# Designing a minibinder for a copper metallochaperone, one swap at a time

The target is a copper metallochaperone from Alphaproteobacteria, one of a class of proteins that carry copper and hand it on to other proteins. The binder is a 65-residue minibinder. Every structure and every change in binding described here was computed by a model that scores predicted interfaces; nothing was measured, and whether any of these designs really binds is unknown.

Target sequence: MRTLIVSLALFAAACGAPEQVPAPAESAGPTVSVSEAWATPTPGGVAVSAGYLTIANSGAEADRLVGAATPRAGRVELHTMTMTDGIMEMRQIESIDVPAGGSAAFAPGGNHLMFIDVATPFAEGEDIPLTLTFEHAGDVQATLPVRAGGHSGH

Starting design: QYKNYPKTVEYKGKTYEVVPIPEQINGKRLYYVKLGDKRYLATYQDGDSASVLKQKFIDLLAKVQ

Co-folded model of the target and the binder:
């Protein structure tokens, strides 16, 4: 006498969507990012170099760059260039605003970093480590390749 | 690496130090004279005579004083 086994297995695990891998939390990292970064070679007889970059703020709030440092210089200053009535002026400034969802550019003829007391000259082809300090984002690391400023269309 | 440039410029009986900056704008080198907390900039094209830069600073100092 054989008993028929009726298998009732209705597992309707209809995942219409694939199992969601949690998105990497990279957007939970720094709200600011740095791009287009570079530094000038240190000229002979002068212990200074300049730095340029673009800061993007993906955050919902404005941020402010309030400092910069590298082990390759005694200090890093924030500078701005302005032109009024054909007169170019450079000033040290204490901070740079980075608008919410916006950016701030450091470019020749505008805002720039000034590396002061550069004991070992920056040479073309080196990479300069830089720590940028923001009011809200905190410390953000960047790397500045050293290259001659004669490159157009960076 | 910087070539000879006027180390000073005289204007109305005052002497101003000319300082190179490790920057360029459109391939031109930058120099400044300092007046108090301000630095006034001029560009110098490689191949021009050194007197071109001196005259630029004289004209600049005449405008700001």
């Amino acid at each position: 006498m054989r008993t028929l086994i009726v298998s009732l297995a209705l597992f309707a695990a209809a995942c219409g969507a694939p199992e969601q891998v949690p998105a990497p939390a990279e957007s939970a990292g720094p709200t600011v990012s740095v791009s287009e970064a570079w530094a000038t070679p240190t000229p002979g007889g002068v212990a200074v170099s300049a730095g340029y970059l673009t800061i993007a703020n993906s955050g919902a709030e404005a941020d402010r760059l309030v400092g910069a440092a590298t082990p390759r210089a005694g200090r890093v200053e924030l500078h701005t260039m302005t032109m009024t009535d054909g007169i170019m002026e450079m000033r040290q400034i204490e901070s740079i605003d980075v608008p919410a969802g916006g950016s701030a550019a450091f470019a020749p003829g505008g805002n720039h970093l000034m590396f002061i007391d550069v004991a070992t000259p920056f040479a073309e082809g080196e990479d300069i480590p830089l720590t940028l300090t923001f009011e809200h984002a905190g410390d953000v690391q960047a790397t500045l390749p050293v290259r001659a400023g004669g490159h157009s269309g960076h | 690496q910087y070539k000879n440039y006027p180390k000073t410029v005289e204007y109305k009986g005052k002497t101003y130090e000319v300082v190179p900056i490790p920057e360029q704008i459109n391939g031109k080198r930058l120099y400044y004279v300092k007046l108090g907390d301000k630095r006034y900039l001029a560009t110098y094209q490689d191949g021009d005579s050194a007197s071109v830069l001196k005259q630029k600073f004289i004209d600049l100092l005449a405008k700001v004083q």

In its predicted pose, the starting design lays its fourth strand along the target's Ile87–Met90 stretch. Binder Arg39 and Leu41 pair backbone to backbone with target Met90 and Met88, and the Leu41 side chain rests among Met81, Met88, Glu89 and Met90. Beside it, Lys38 lies against Glu89 and Tyr40 against Ile87. A binder loop, Pro20 to Glu23, crosses a second patch: Pro20 meets Val46, Ile21 meets Met90, the backbone of Pro22 hydrogen-bonds to Thr40, and Glu23 hydrogen-bonds to Tyr52. The binder's helix covers Ile87 with Leu60, Lys63 and Val64, while Tyr2, near the start of the chain, touches Pro43.

Each variant below is compared with the reference, meaning the best design up to that point.

1. The first variant paired Y2E, in the loop near the start of the chain, with K63F, on the helix. As far as binding the target goes, Y2E + K63F was predicted to be detrimental. In the reference, Tyr2 rested on the target's Pro43 and Lys63 lay along Ile87. The model could not settle on a reliable placement for the variant, so its new contacts can't be read. Trading an aromatic ring for a charge beside a proline may have hurt, but the two swaps were never separated. The reference stayed as it was.

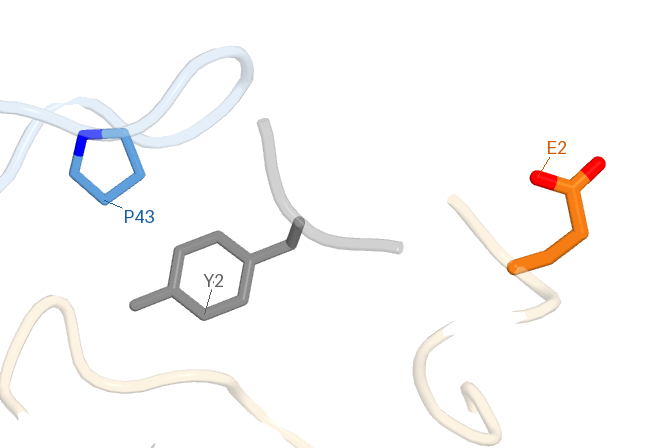
Close-up of Y2E laid onto the earlier design's pose, with the old side chain in gray, the new one in orange and the target's Pro43 in blue. Dashes in these pictures mark polar contacts in a single prediction; the text follows the consensus of the predictions, so the two can differ.

2. Next came V19I + P22D + S49K, three swaps in binder loops. The set was evaluated for its effect on binding to the target, and the predicted call was neutral. Pro22 had touched Pro43, Val48 and Ser49 and hydrogen-bonded to Thr40 through its backbone. Asp22 lost that bond and leaned on Thr40 and Pro41 instead. Positions 19 and 49 had no steady contact before or after. Elsewhere, binder Lys38 formed a salt bridge with the target's Glu89, which may have offset the loss at position 22. The reference did not change.

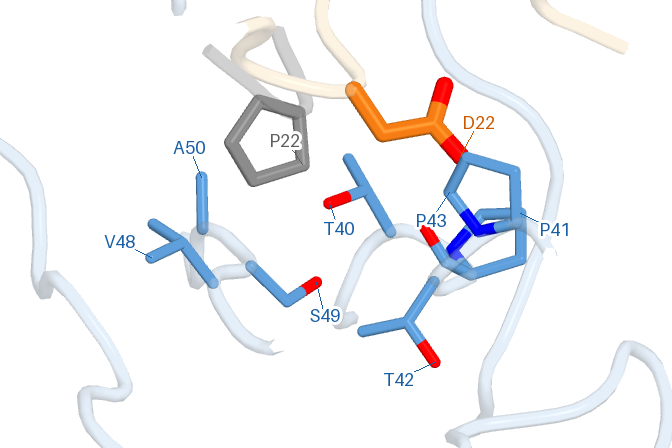
Close-up of P22D, with the target's Thr40, Pro41, Thr42, Pro43, Val48, Ser49 and Ala50.

3. L60I changed the shape of one greasy side chain on the binder's helix. Our model estimated that L60I boosted binding, by a clear margin. Leu60 had rested on the target's Ile87, and Ile60 rested on the same residue. Both side chains are hydrophobic and equal in size, so the contacts do not explain the gain; a better fit of the branched isoleucine is only a guess. L60I was carried forward in the new reference.

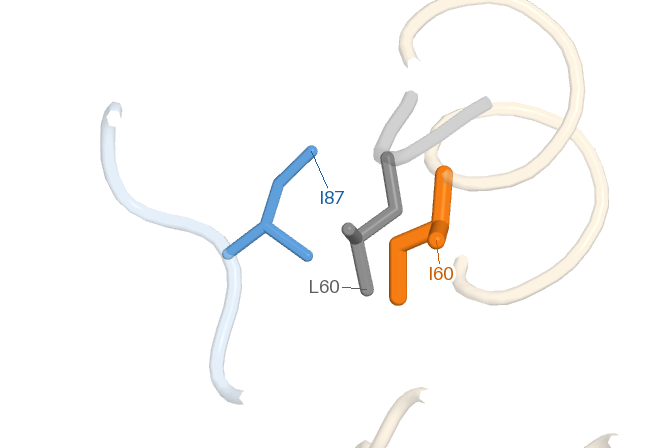
Close-up of L60I, with the target's Ile87.

4. P20Y put a large aromatic ring into the binder's contact loop. As far as binding the target goes, P20Y was predicted to be neutral. Pro20 had touched the target's Val46, whereas Tyr20 turned to Pro43. One modest contact replaced another, and an aromatic ring against a proline is a reasonable substitute for what was given up. The reference kept its proline.

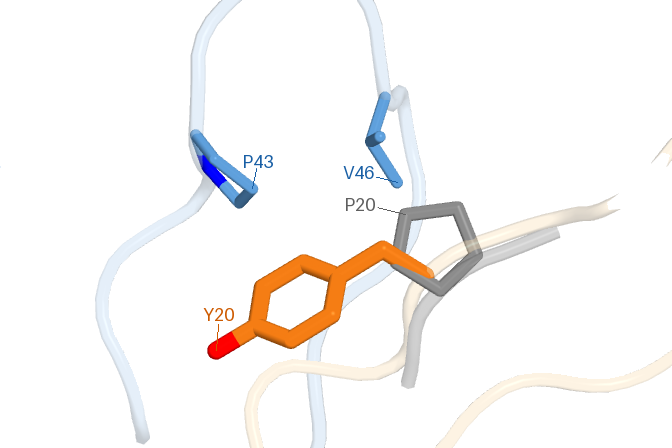
Close-up of P20Y, with the target's Pro43 and Val46.

5. E23M replaced a charged side chain with a greasy one in the same loop. E23M was evaluated for its effect on binding to the target, and the predicted call was neutral. Glu23 had hydrogen-bonded to Tyr52 and to the backbone of Gly109, with Pro108 alongside. Met23 gave all of that up for light contact with Ala50, Tyr52 and Met81. Hydrophobic contact, even if slight, may have made up for the lost hydrogen bonds. Glu23 remained in the reference.

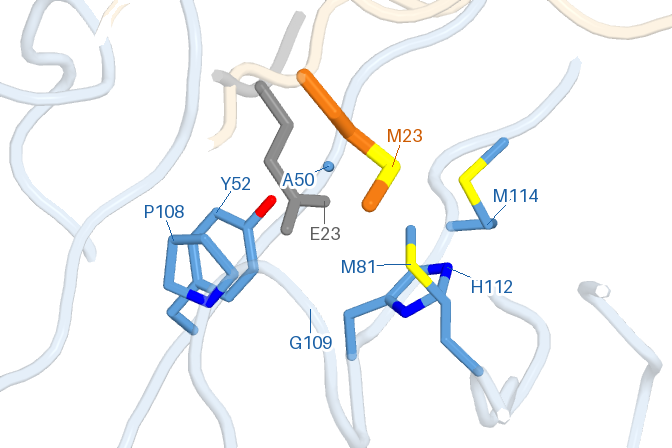
Close-up of E23M, with the target's Ala50, Tyr52, Met81, Pro108, Gly109, His112 and Met114.

6. Y40W enlarged an aromatic side chain on the binder's fourth strand. Our model estimated that Y40W diminished binding, by a clear margin. Tyr40 had lain against the target's Ile87 and Glu89. Trp40 kept both and added Thr84, while binder Lys63 came up against Asp85. On paper that is more contact, not less, so the contacts do not account for the result; the bulkier ring may simply fit less comfortably. The reference was unchanged.

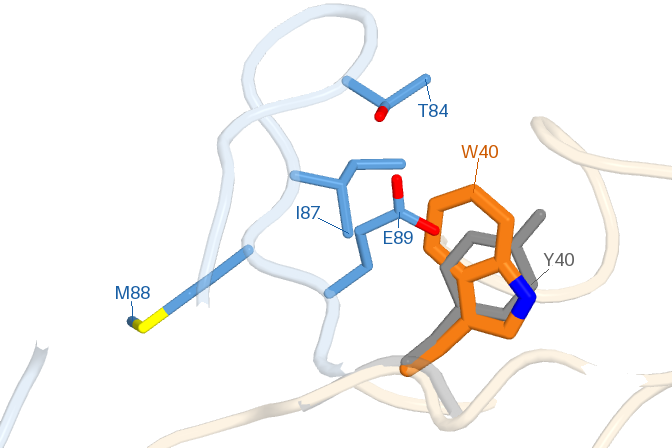
Close-up of Y40W, with the target's Thr84, Ile87, Met88 and Glu89.

7. L41E placed a negative charge in the middle of the binder's fourth strand. As far as binding the target goes, L41E was predicted to be strongly detrimental. Leu41 had nestled among the target's Met81, Met88 and Met90 while its backbone paired with Met88. With Glu41 the model found no placement it could trust. A charged side chain is a poor match for a cluster of methionines, and Glu89 close by adds a charge of the same sign. The reference kept Leu41.

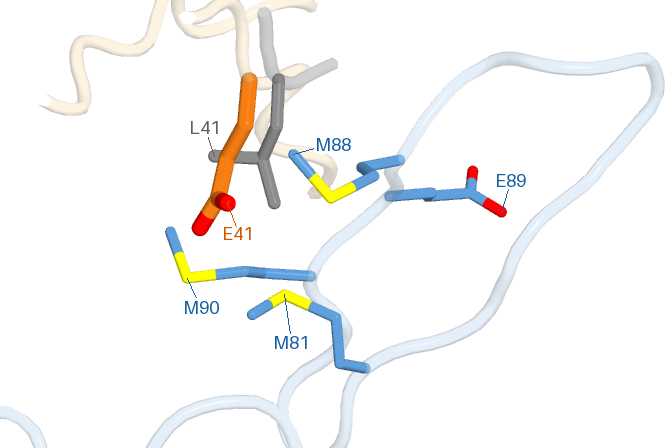
Close-up of L41E, with the target's Met81, Met88, Glu89 and Met90.

8. R39K + L41I made two conservative swaps on that strand. The pair was evaluated for its effect on binding to the target, and the predicted call was neutral. Lys39 kept both the backbone pairing with Met90 and the side-chain contact with it, just as Arg39 had. Ile41 held on to Met81, Met88 and Met90, kept its backbone bond to Met88 and also met Glu89. Nearby, binder Ile21 and Glu23 reached Met81, and Pro22 reached Ala50. Like for like in charge and in greasiness appears to be tolerated here. Neither swap was adopted.

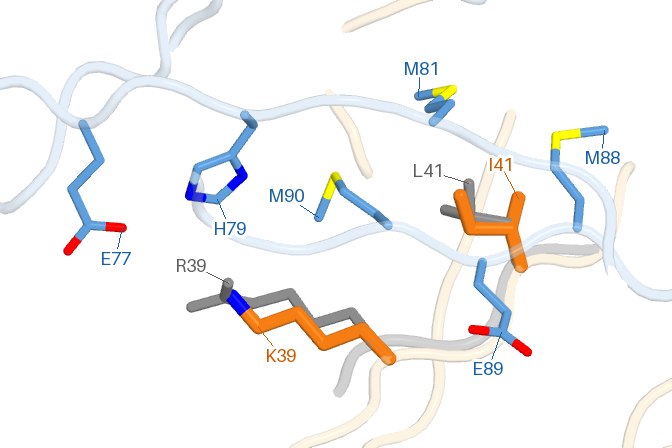
Close-up of L41I and R39K, with the target's Glu77, His79, Met81, Met88, Glu89 and Met90.

9. Q24L + K38E + L41Q altered one loop residue and two on the fourth strand. Our model estimated that this trio diminished binding severely. Gln24 had made no steady contact, Lys38 had held a salt bridge with the target's Glu89, and Leu41 had sat among the methionines. The variant's own pose was too uncertain to read. K38E sets negative against negative and L41Q puts a polar group in a greasy site, so either could be to blame, and the trial does not say which. The reference stood.

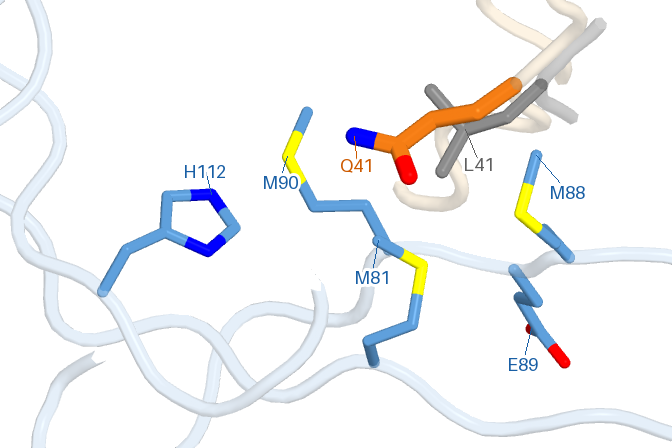
Close-up of L41Q, with the target's Met81, Met88, Glu89, Met90 and His112.

10. I25P + Y40F + L41K combined a loop swap with two neighbors on the strand. As far as binding the target goes, the combination was predicted to be strongly detrimental. Ile25 had touched the target's Met88, Tyr40 had covered Ile87 and Glu89, and Leu41 had filled its methionine site. No dependable pose emerged for the variant. A lysine among methionines is a plausible culprit, but the other two swaps cannot be cleared. The reference was not replaced.

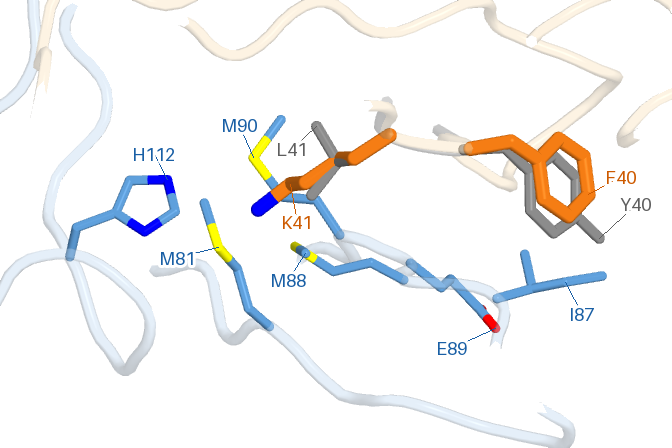
Close-up of L41K and Y40F laid onto the earlier design's pose, with the target's Met81, Ile87, Met88, Glu89, Met90 and His112.

11. P20Y + L41F + K63R brought back the loop tyrosine and added a swap on the strand and another on the helix. The trio was evaluated for its effect on binding to the target, and the predicted call was strongly unfavorable. Before the change, Pro20 touched Val46, Leu41 sat among Met81, Met88 and Met90, and Lys63 lay on Ile87. The variant's placement was again unreliable. P20Y had been neutral alone, so suspicion shifts to L41F, whose ring may be too large for the site, or to K63R, or to the combination. The reference held.

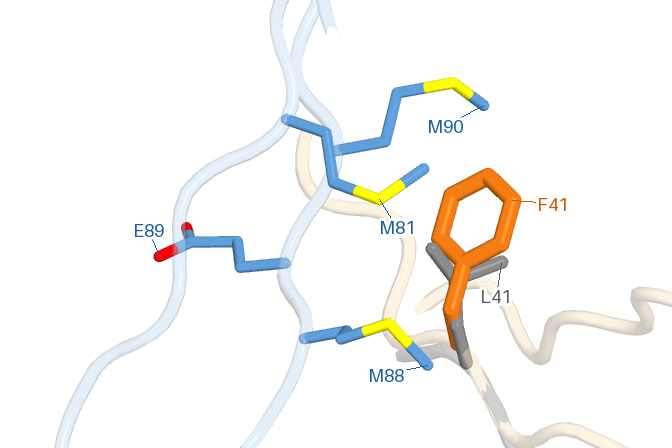
Close-up of L41F, with the target's Met81, Met88, Glu89 and Met90.

12. E23T + Y40H + L41E returned to the glutamate at position 41 with two companions. Our model estimated that the set diminished binding severely. The reference's Glu23 bonds to Tyr52 and the Gly109 backbone, Tyr40's cover over Ile87 and Glu89, and Leu41's methionine contacts could not be traced in the variant, whose pose was uncertain. L41E alone had been predicted to do comparable harm, so it may be enough to explain this; what E23T and Y40H contributed remains unknown. None was kept.

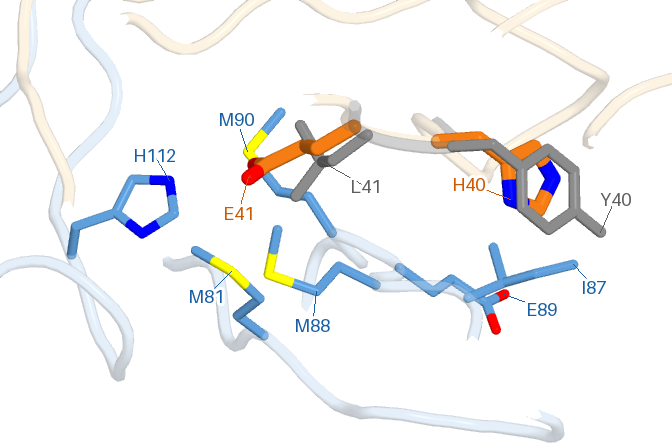
Close-up of L41E and Y40H, with the target's Met81, Ile87, Met88, Glu89, Met90 and His112.

13. I21F + G47T joined a larger side chain in the contact loop to a small change in a distant one. As far as binding the target goes, I21F + G47T was predicted to be highly beneficial. Ile21 had touched only Met90. Phe21 reached Ala50, Met81, Met90, His112 and Met114, a broad and mostly greasy surface that suits an aromatic ring. Pro20 also met Pro43, Leu30 met Met88 and Tyr32 met Met114, though Leu41 let go of Met81. Thr47 touched nothing steadily, so Phe21 is the likelier source of the gain, but the swaps arrived together. Both entered the new reference.

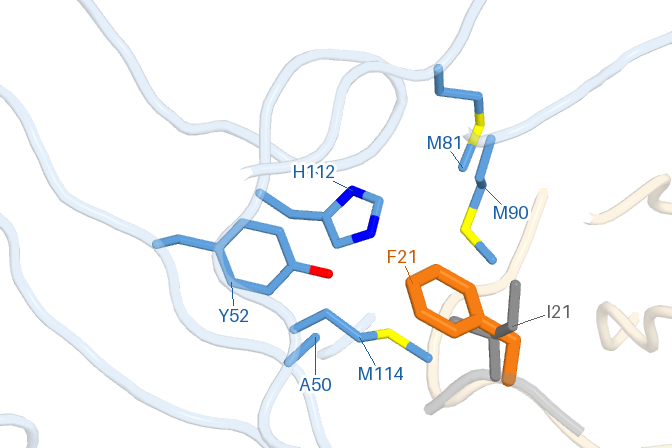
Close-up of I21F, with the target's Ala50, Tyr52, Met81, Met90, His112 and Met114.

14. S51E added a negative charge to the binder's helix. S51E was evaluated for its effect on binding to the target, and the predicted call was neutral. Neither Ser51 nor Glu51 made steady contact with the target. A side chain this far from the interface would be expected to matter little. The reference kept Ser51.

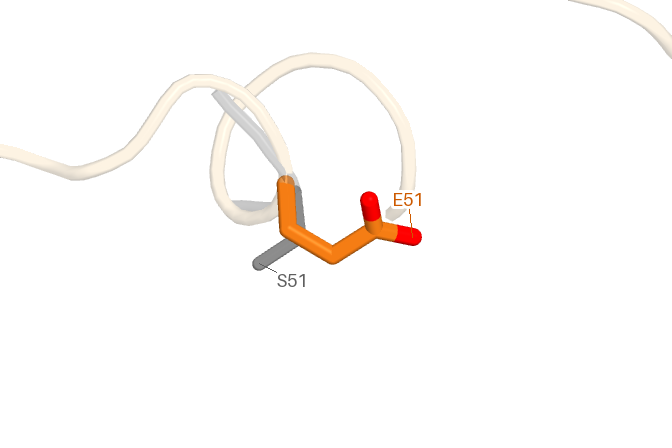
Close-up of S51E, where no target residue is close enough to be drawn.

15. Q24E + I25S + Y44K changed two loop residues and one on the fourth strand. Our model estimated that the trio boosted binding, by a clear margin. Gln24 had hydrogen-bonded to the target's His151, but Glu24 only brushed Gly150. Ile25 had rested on Met88, and Ser25 just grazed it. Position 44 had no steady contact either way. The interface lost contacts and still scored better, so the contacts do not explain the gain, and no single swap can be credited. All three were carried into the new reference.

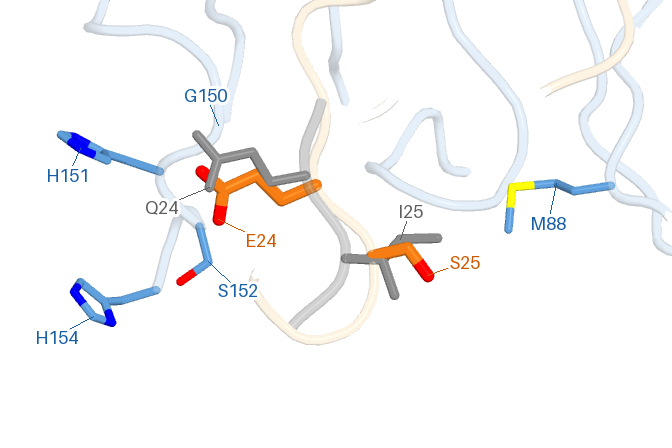
Close-up of Q24E and I25S, with the target's Met88, Gly150, His151, Ser152 and His154.

16. P22M + E23W + K63N touched the contact loop twice and the helix once. As far as binding the target goes, the trio was predicted to be strongly detrimental. In the reference, Pro22 lay against Thr40 and Pro43, Glu23 bonded to Tyr52 and to the Gly109 backbone, and Lys63 covered Ile87 while its side chain bonded to the backbone of Asp85. The variant had no trustworthy pose. Asn63 lacks lysine's length and charge, and Trp23 lacks glutamate's charge, but the damage cannot be divided among the three. The reference remained.

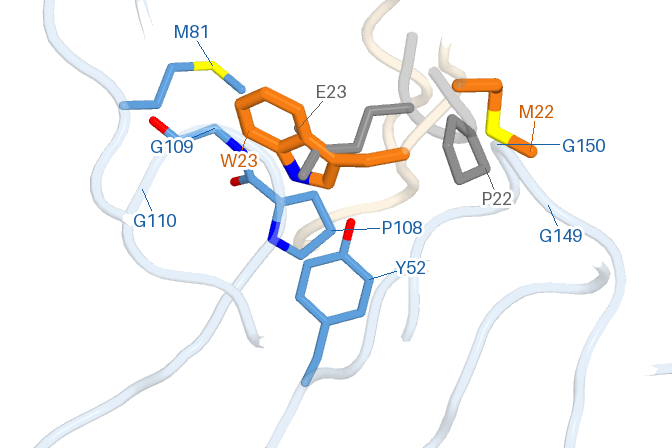
Close-up of E23W and P22M laid onto the earlier design's pose, with the target's Tyr52, Met81, Pro108, Gly109, Gly110, Gly149 and Gly150.

17. E23N + L41Q made one loop residue and one strand residue into neutral, polar amides. The pair was evaluated for its effect on binding to the target, and the predicted call was strongly unfavorable. This time the pose was readable. Asn23 kept the hydrogen bond to Tyr52 and found the Gly150 backbone, but lost Pro108 and Gly109. Gln41 kept its backbone bond to Met88 and touched Met81 and Met90. Pro22 regained its backbone bond to Thr40 and met Val48, while Phe21 lost Ala50 and Leu30 lost Met88. So many surviving contacts do not explain so large a drop, though a polar amide among methionines is a likely contributor. The reference was kept.

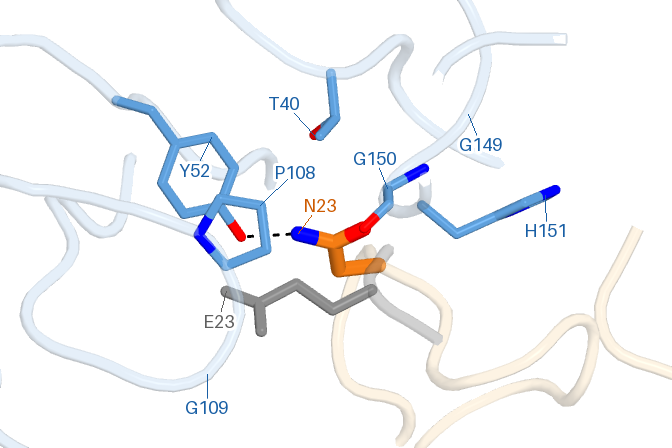
Close-up of E23N, with the target's Thr40, Tyr52, Pro108, Gly109, Gly149, Gly150 and His151.

18. E23F tested an aromatic ring at the loop position by itself. Our model estimated that E23F diminished binding, by a clear margin. Glu23's hydrogen bonds to Tyr52 and the Gly109 backbone disappeared, leaving Phe23 against Pro108. Pro22 picked up Ala50, but Phe21 lost it, Leu30 lost Met88 and Lys38 lost its contact with Glu89. The bulky ring may have disturbed its neighbors; the lost hydrogen bonds alone are a weaker explanation, since E23M gave them up at no predicted cost in an earlier reference. Glu23 stayed.

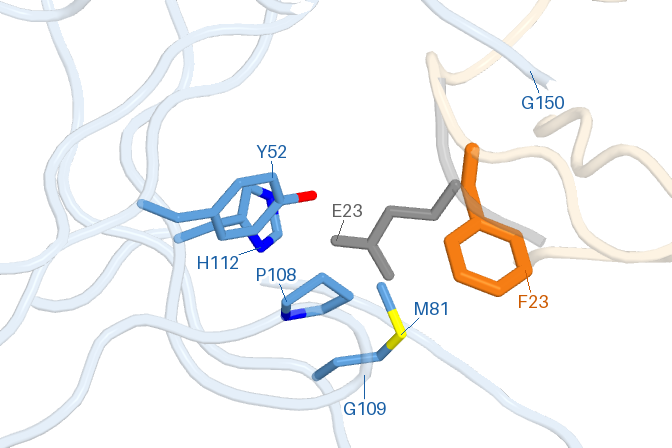
Close-up of E23F, with the target's Tyr52, Met81, Pro108, Gly109, His112 and Gly150.

19. F21L shrank the loop's aromatic ring to a leucine. As far as binding the target goes, F21L was predicted to be strongly detrimental. Phe21 had spanned Ala50, Met81, Met90, His112 and Met114; Leu21 kept only Met90. Glu23 also lost its contacts with Pro108 and the Gly109 backbone and its packing against Tyr52, while Leu41 regained Met81. A smaller side chain without a ring probably cannot cover the same surface. The reference kept Phe21.

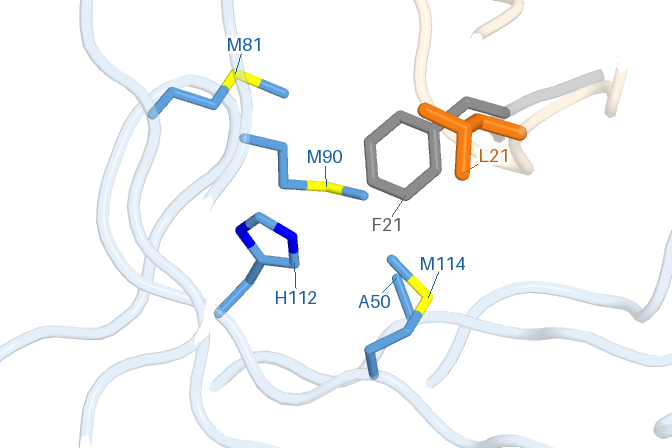
Close-up of F21L, with the target's Ala50, Met81, Met90, His112 and Met114.

The best design overall is therefore the reference set by Q24E + I25S + Y44K, which also carries L60I, I21F and G47T. Its binding is predicted to be far stronger than the starting design's, and the model is confident in its interface.

Final design: QYKNYPKTVEYKGKTYEVVPFPEESNGKRLYYVKLGDKRYLATKQDTDSASVLKQKFIDILAKVQ

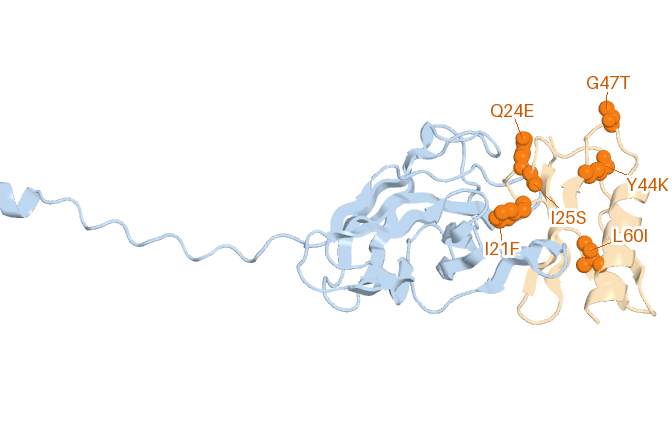
The whole final complex, with the target in pale blue, the binder in pale orange and the side chains that differ from the start as orange spheres.

What does this target want from a binder? Above all, the predictions favor a large aromatic side chain at binder position 21, spread over the target's Ala50, Met81, Met90, His112 and Met114. Phenylalanine brought a large predicted gain over isoleucine, albeit alongside G47T, and cutting it back to leucine alone was costly.

Position 41 needs a mid-sized greasy side chain against Met88 and Met90. Leucine served well, and isoleucine was tolerated next to R39K. Glutamate was badly unfavorable by itself, and every variant carrying glutamine, lysine or phenylalanine there also fell far, though always with other swaps present. Charged and polar groups are best avoided at this site, and a bulky ring looks risky.

Around that core, the predictions favor a positive charge at position 38, facing Glu89, although its reversal was tried only in company. Position 39 accepted lysine in place of arginine. Tyrosine suits position 40 better than tryptophan. On the helix, isoleucine is preferred over leucine at position 60, and lysine looks worth keeping at 63, where every replacement came in a losing combination.

At position 23, glutamate is the safe choice: methionine was neutral in an earlier reference, phenylalanine was worse, and the other replacements were never isolated. Position 20 tolerated either proline or tyrosine. The joint gain from Q24E, I25S and Y44K is a useful reminder that a predicted improvement need not come with more contacts, and that swaps made together still need to be tested apart.